# Mutating a minibinder against an oak SHSP domain-containing protein

Our target is an SHSP domain-containing protein from Quercus.

Target sequence: MAMENVRRRGIGGRAPSRNHIVEEFVPYSGWTEDVNGRYLLIDLPGFKKEDIKLSIDGSGNMTATGQRQVNEDKMVYFDQSFKLPEKSDADKISGRFEGEILYVTVPKQAVKENVSD

Starting minibinder: MTLEDLFALLEKYAKEFGPYGAAGISIIIILVEIELHRQMRKLEERKEEASSEEEKKEIEKEMEELKEMFDFVINYLEEIKAKLEAQ

Here is the predicted structure of the unmutated complex.
């Protein structure tokens, strides 16, 4: 029985890819500070608040990540790590998102005049 | 974007951040830099979509003029910030 040809037709590479294009976006960002804290602004055009995650690890690194679907075949993501400045109060880091800019406030640790460790 | 548009943006930022002194000016500088970056990206996209060399050159001239306008404003803000920090 010469049925070899029948078996070959279904090999397929055929699983359709959900996203043919996965593109990294590198956001423009900038830091500033005052006597009370440091402020990081991250420009995230096209992203929504729901797309964005901000996390802090135990090593003093803050990571901003997010992803969004551009169309059926294309997804865009960002993944940016920021070293927290010395004497940052990581437990009080907060963020707000307005005008497609992520405003991150990184307070300084309590003033040393209290000597409360 | 015109110079009038940029001044309107600065007025908005100054009302919100001006009371915070040098830190407020630092935030304003970053916001103006972000706006420049956004405007440049829009112009780059238009240039990539342009169908004629004449249109591309016109867009490039617009980019140059925009950068000069923003650089003037940013440099002025940086001078104000530097004076406040020198106190």
């Amino acid at each position: 029985m010469a049925m070899e040809n029948v078996r070959r037709r279904g090999i397929g590479g055929r699983a359709p890819s959900r996203n043919h294009i996965v593109e990294e976006f590198v956001p423009y960002s900038g830091w500033t500070e005052d006597v009370n804290g440091r402020y990081l602004l991250i420009d995230l055009p096209g992203f929504k608040k729901e797309d964005i995650k901000l996390s802090i690890d135990g090593s003093g690194n803050m990571t901003a990540t997010g992803q969004r679907q551009v169309n059926e075949d294309k997804m865009v993501y960002f993944d940016q790590s920021f070293k927290l400045p010395e004497k940052s109060d990581a437990d009080k880091i907060s963020g707000r998102f307005e005008g497609e800019i992520l405003y991150v406030t990184v307070p300084k640790q309590a003033v040393k005049e209290n000597v409360s460790d | 974007m015109t110079l009038e548009d940029l001044f309107a943006l600065l007025e908005k930022y100054a009302k919100e951040f001006g009371p915070y002194g040098a830190a407020g000016i630092s935030i304003i500088i970053i916001l103006v830099e972000i706006e420049l970056h956004r405007q440049m990206r829009k112009l780059e996209e238009r240039k990539e979509e342009a169908s004629s060399e004449e249109e591309k050159k016109e867009i490039e001239k617009e980019m140059e003029e925009l950068k000069e306008m923003f650089d003037f404003v940013i440099n002025y803000l940086e001078e104000i910030k530097a004076k406040l920090e020198a106190q």

Every structure and binding outcome here comes from prediction, not from measurement.

## L31I and I34N

We begin on the binder's second helix, where Leu31 rests against the target's Leu41 and Tyr103, and Ile34 against its Tyr28, Asp43 and Ile101. What L31I with I34N does, basically, is sharply reduce predicted binding. The variant cannot be placed reliably on the target. Reshaping one hydrophobic side chain while making another polar may spoil the fit, though we cannot divide the blame. The starting design remains our template, the sequence we mutate and compare against.

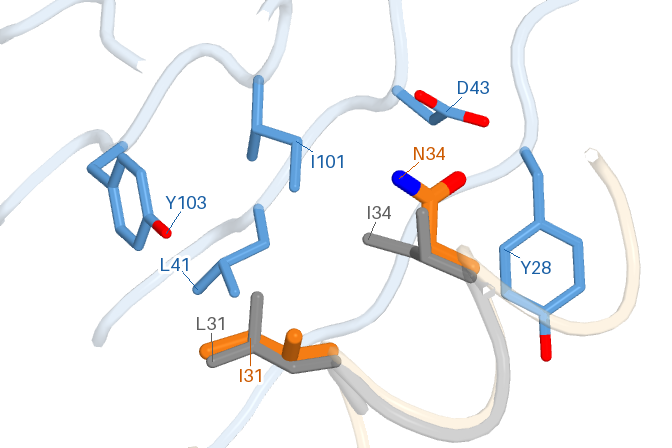
L31I and I34N are overlaid on the earlier pose near target Tyr28, Leu41, Asp43, Ile101 and Tyr103, with old side chains gray, new ones orange and target residues blue. Throughout, dashed lines are the polar contacts of just the one model drawn; the description keeps to bonds found in a majority of the models.

## S26G

Ser26, on the same helix, touches the target's Thr32 and hydrogen-bonds to it. The S26G variant shows improved predicted binding. Glycine only grazes Thr32, so the contacts do not explain the gain; perhaps removing the side chain lets the helix settle more comfortably. This design becomes the template.

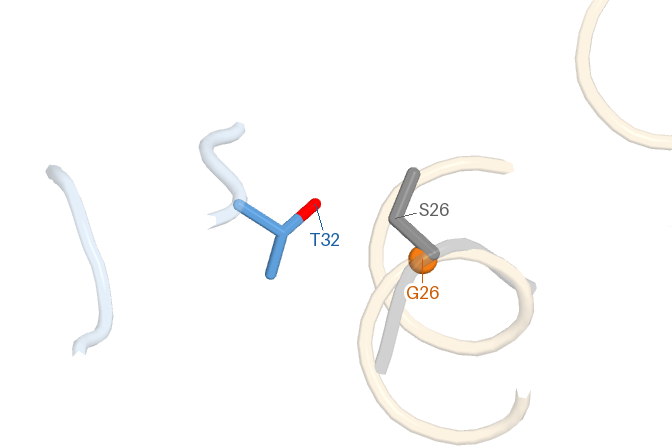
S26G is shown beside target Thr32.

## R38Q and R41P

Further along, binder Arg38 forms a salt bridge with the target's Asp43 and a hydrogen bond to its Gly99 backbone, while binder Arg41 just brushes target Pro45. Predicted binding, given R38Q and R41P, stays about level. Gln38 hydrogen-bonds to Asp43, Pro41 makes no lasting contact, and binder Ile34 loses target Ile101. The new hydrogen bond may partly stand in for the salt bridge. We keep the template.

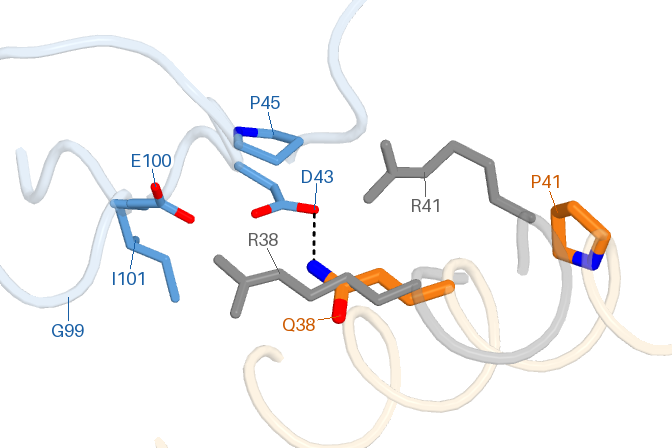
R38Q and R41P are shown with target Asp43, Pro45, Gly99, Glu100 and Ile101.

## I34R

Now take binder Ile34 alone, lying against the target's Tyr28, Asp43 and Ile101. For I34R, the affinity prediction is a steep decline from the template. Arginine gains a salt bridge to Asp43 but gives up Ile101. Binder Glu33 also stops leaning on Tyr28, and binder Arg38 loses its bond to target Gly99. A long, charged side chain here seems to cost its neighbours more than the salt bridge repays, and we leave it behind.

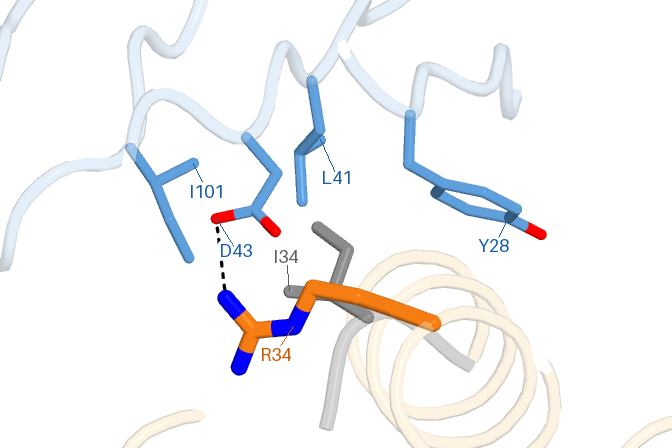
I34R is shown among target Tyr28, Leu41, Asp43 and Ile101.

## I34A and F72P

This design trims the same Ile34 to alanine and puts proline in place of Phe72, a third-helix residue with no stable target contact. What the pair does is boost predicted binding. Ala34 touches only target Asp43, and Pro72 stays off the interface, but look at the neighbours. Binder Leu31 reaches target Ile101, binder Arg38 adds a salt bridge to target Glu100, and binder Arg41 meets target Phe25.

A smaller residue may let the helix seat better, although proline could also contribute by altering the binder's fold. Both mutations join S26G in the template.

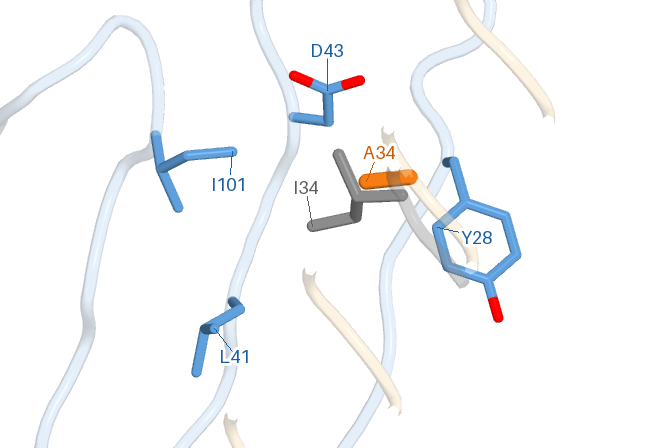
I34A is shown among target Tyr28, Leu41, Asp43 and Ile101.

## A34N

The binder's Ala34 now sets its methyl group against target Asp43. The A34N variant shows greatly reduced predicted binding. Asparagine touches target Tyr28 and hydrogen-bonds to Asp43, yet binder Arg38 loses its snug fit against Asp43 and its salt bridge to target Glu100, and binder Arg41 leaves target Phe25. One local bond apparently comes at the expense of the contacts further along the helix. Alanine stays.

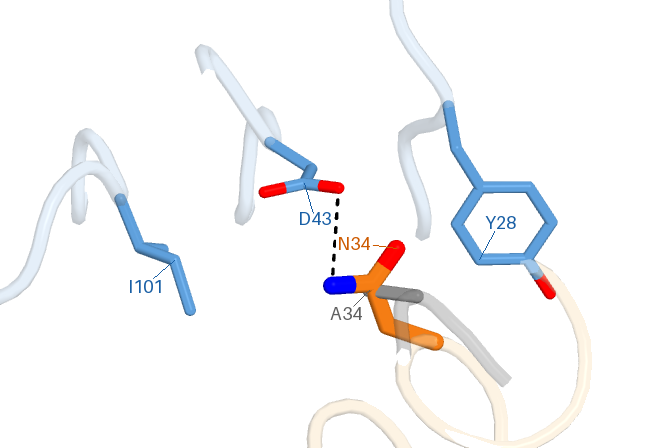
A34N is shown with target Tyr28, Asp43 and Ile101.

## A34G

What if we remove that methyl group from beside target Asp43? Modelled binding, given A34G, drops a long way. Glycine makes only glancing contact with the target's Tyr28 and Asp43. The methyl probably fills a small space, and alanine also supports a helix better than glycine does. Again we keep alanine.

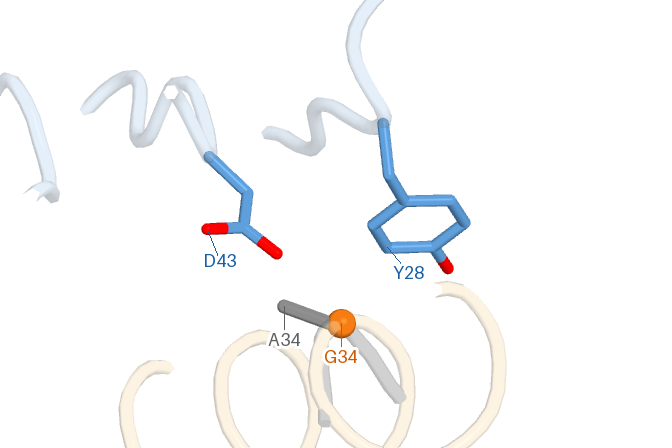
A34G is shown with target Tyr28 and Asp43.

## F17R and V73A

On the binder's first helix, Phe17 lies against the target's Tyr103; Val73, on the third, has no lasting target contact. With F17R and V73A, predicted affinity declines from the template. Arg17 sits near the target's Arg96, and Ala73 remains out of contact. Trading an aromatic contact for two neighbouring positive charges is a plausible cause, though V73A may matter within the binder. Neither is kept.

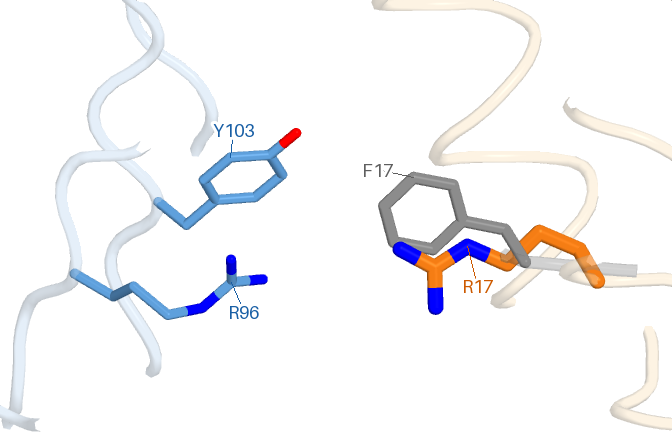
F17R is shown with target Arg96 and Tyr103.

## A34H and R41W

Binder Ala34 touches target Asp43, while binder Arg41 lies against target Phe25 and hydrogen-bonds to the backbone of target Val26. What A34H with R41W does is cut predicted binding severely. No dependable bound arrangement emerges. Histidine may fit poorly at 34, and tryptophan may be unable to replace arginine's contacts, but this design cannot separate the two. The template stands.

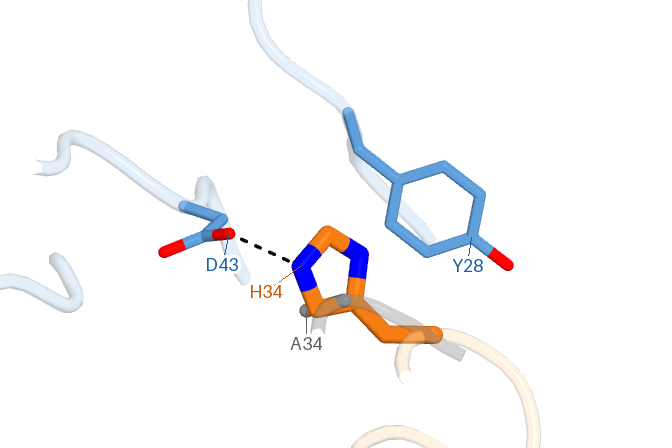
A34H is shown with target Tyr28 and Asp43.

## E33D and R38Q

Binder Glu33 both touches and hydrogen-bonds to the target's Tyr28. Binder Arg38 lies against target Asp43 and Pro45, with salt bridges to Asp43 and Glu100. The E33D and R38Q variant shows much weaker predicted binding. The shorter Asp33 still touches Tyr28 but loses the hydrogen bond. Gln38 keeps Pro45 and hydrogen-bonds to Asp43, without either salt bridge.

Remember that R38Q, paired with R41P, made little difference earlier, but that template lacked the Glu100 salt bridge. Either mutation could be responsible here, and we take neither forward.

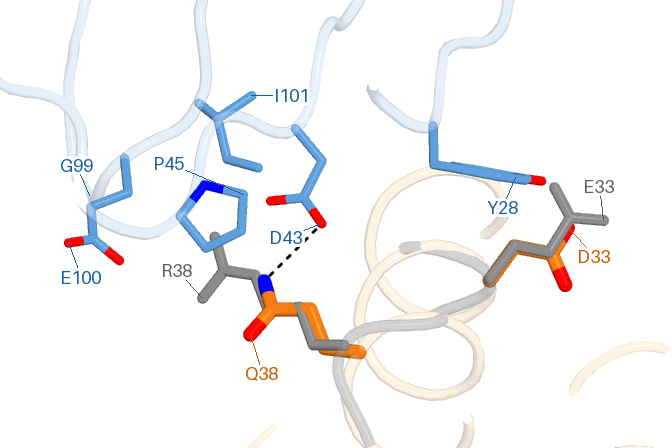
E33D and R38Q are shown with target Tyr28, Asp43, Pro45, Gly99, Glu100 and Ile101.

## G26Q and I30Y

Binder Gly26 skims the target's Thr32, and binder Ile30 nestles against its Gly30, Trp31, Thr32 and Leu41. Predicted binding, given G26Q and I30Y, drops. Gln26 and binder Ile27 now contact Thr32, while Tyr30 trades Thr32 for target Tyr28 and hydrogen-bonds to the Trp31 backbone.

Elsewhere, binder Ala23 loses target Asp34, and binder Arg38 swaps its salt bridge with target Glu100 for a backbone hydrogen bond. The added bulk probably shifts the helix, so the template stays as it is.

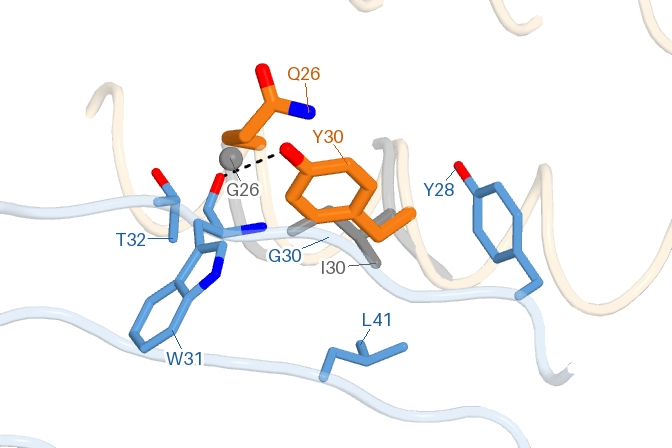
G26Q and I30Y are shown with target Tyr28, Gly30, Trp31, Thr32 and Leu41.

## A34M

We return to binder Ala34, against target Asp43, this time with methionine. The affinity prediction for A34M is a large decline from the template. Methionine reaches widely, to the target's Tyr28, Leu41, Ile42, Asp43 and Ile101. Meanwhile, binder Leu31 loses Ile101, binder Glu33 loses its hydrogen bond to Tyr28, and binder Arg38 loses its salt bridge to target Glu100. Even a hydrophobic side chain, it seems, can displace more useful contacts than it makes. We retain alanine.

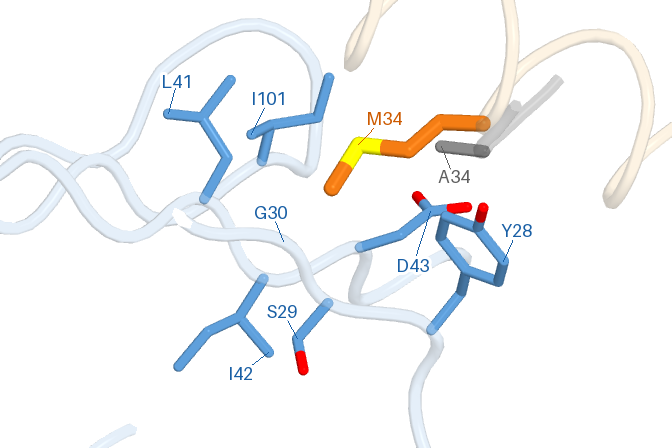
A34M is shown with target Tyr28, Ser29, Gly30, Leu41, Ile42, Asp43 and Ile101.

## E16D and F17L

Binder Glu16 sits near a like charge, the target's Glu98, and binder Phe17 rests on target Tyr103. What E16D with F17L does, basically, is reduce predicted binding. Asp16 only brushes Tyr103, and Leu17 holds no contact with the target. Leucine is hydrophobic too, but may lack the reach and flat face of phenylalanine. We keep the template.

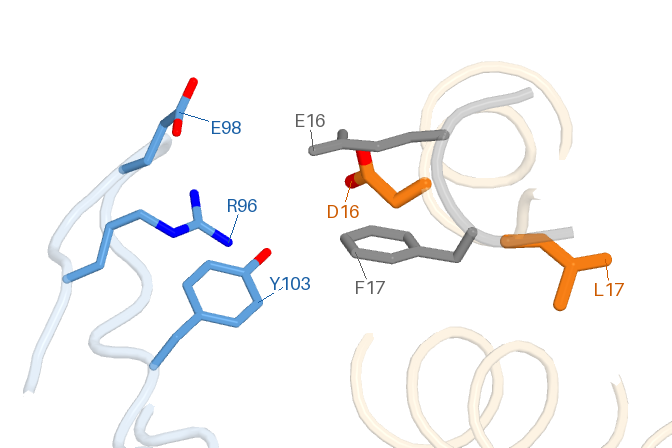
E16D and F17L are shown with target Arg96, Glu98 and Tyr103.

## E16K and F17L

Here we reverse the charge of binder Glu16, near target Glu98, and again replace Phe17, the binder's contact with target Tyr103. The E16K and F17L variant shows reduced predicted binding. Neither new residue engages the target consistently, so lysine finds no salt bridge. All three designs that replace Phe17 fare worse, which points to its ring, although each carries a second mutation. The template is unchanged.

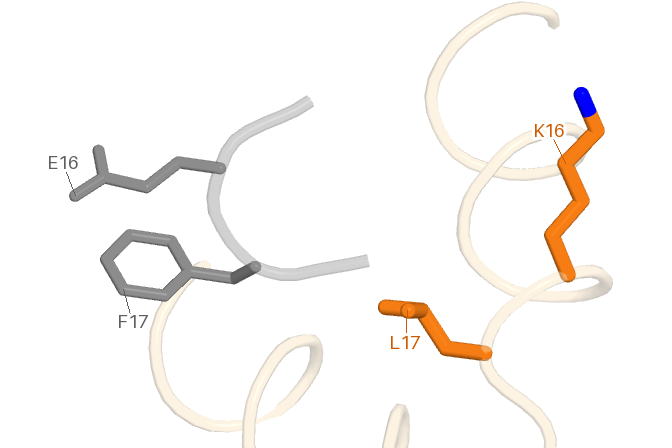
E16K and F17L are shown with the old binder overlaid on the new pose, with no target residue near enough to draw.

## L31F and R38K

Binder Leu31 fits against the target's Leu41 and Ile101, while binder Arg38 touches its Pro45 and pairs with Asp43 and Glu100. Computed binding, given L31F and R38K, falls steeply. The complex is too uncertain for us to read contacts. Phenylalanine may crowd the hydrophobic patch, and lysine, though still positive, may span two acids less well than arginine. We adopt neither.

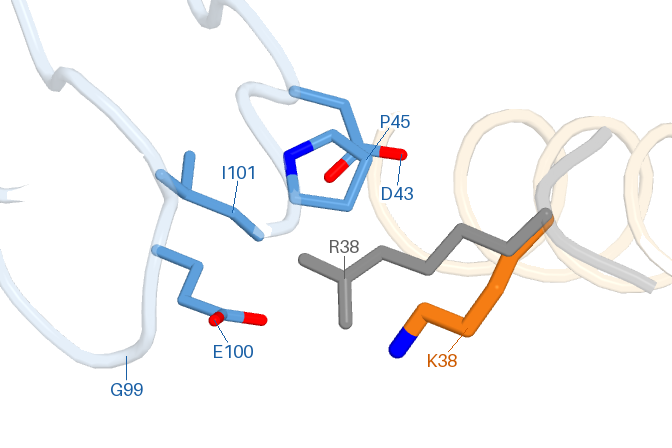
R38K is shown with target Asp43, Pro45, Gly99, Glu100 and Ile101.

## A34D and R38Y

Binder Ala34 and Arg38 both contact the target's Asp43, with Arg38 also reaching its Pro45 and Glu100. With A34D and R38Y, predicted affinity falls far below the template's. The binder docks differently: Asp34 hydrogen-bonds to target Tyr28, and Tyr38 finds no stable partner. Bringing a negative charge toward an acidic patch while removing a positive one probably disfavours the original pose. The template stands.

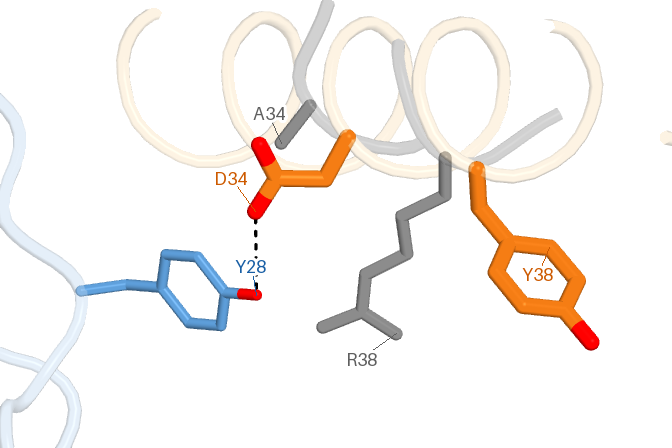
A34D and R38Y are shown near target Tyr28, with the old binder overlaid on the new pose.

## What this target wants from a binder

The best design carries S26G, I34A and F72P. It is predicted to bind far better than the start, with a confidently modelled interface.

Final sequence: MTLEDLFALLEKYAKEFGPYGAAGIGIIIILVEAELHRQMRKLEERKEEASSEEEKKEIEKEMEELKEMFDPVINYLEEIKAKLEAQ

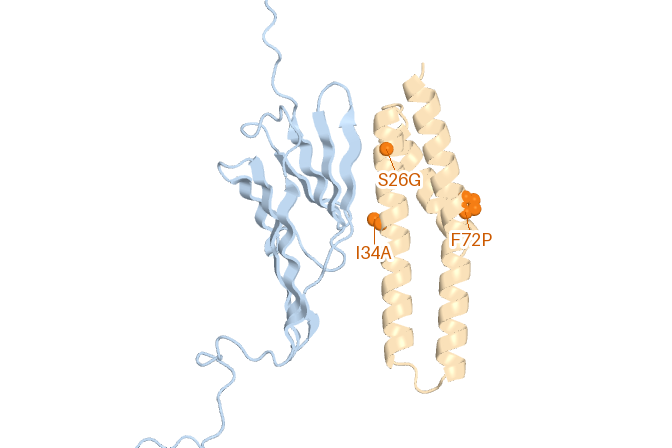
The whole final complex shows the target in pale blue and the binder in pale orange, with side chains that differ from the start as orange spheres.

The predictions favour an interface carried by the binder's second helix, with little bulk at two positions: glycine at 26 and alanine at 34. Position 34 is the clearest lesson. As single mutations, glycine, asparagine and methionine are each predicted to bind far worse than alanine, and arginine far worse than isoleucine.

Around these, the predictions favour keeping the binder's aliphatic Ile30 and Leu31 over target Leu41, its Ala23 by target Asp34, and its Glu33 and His37 against target Tyr28. Binder Arg38 suits the target's acidic Asp43 and Glu100, binder Arg41 meets target Phe25 and Val26, and the aromatic Phe17 on the first helix covers target Tyr103. These preferences are less certain, since the residues were changed only in pairs or not at all, and binder Pro72 has no demonstrated role of its own.

What the predictions discourage is extra bulk in the middle of the second helix, polar or charged residues at binder position 34, and any mutation that wins a local contact by pulling its neighbours off the target.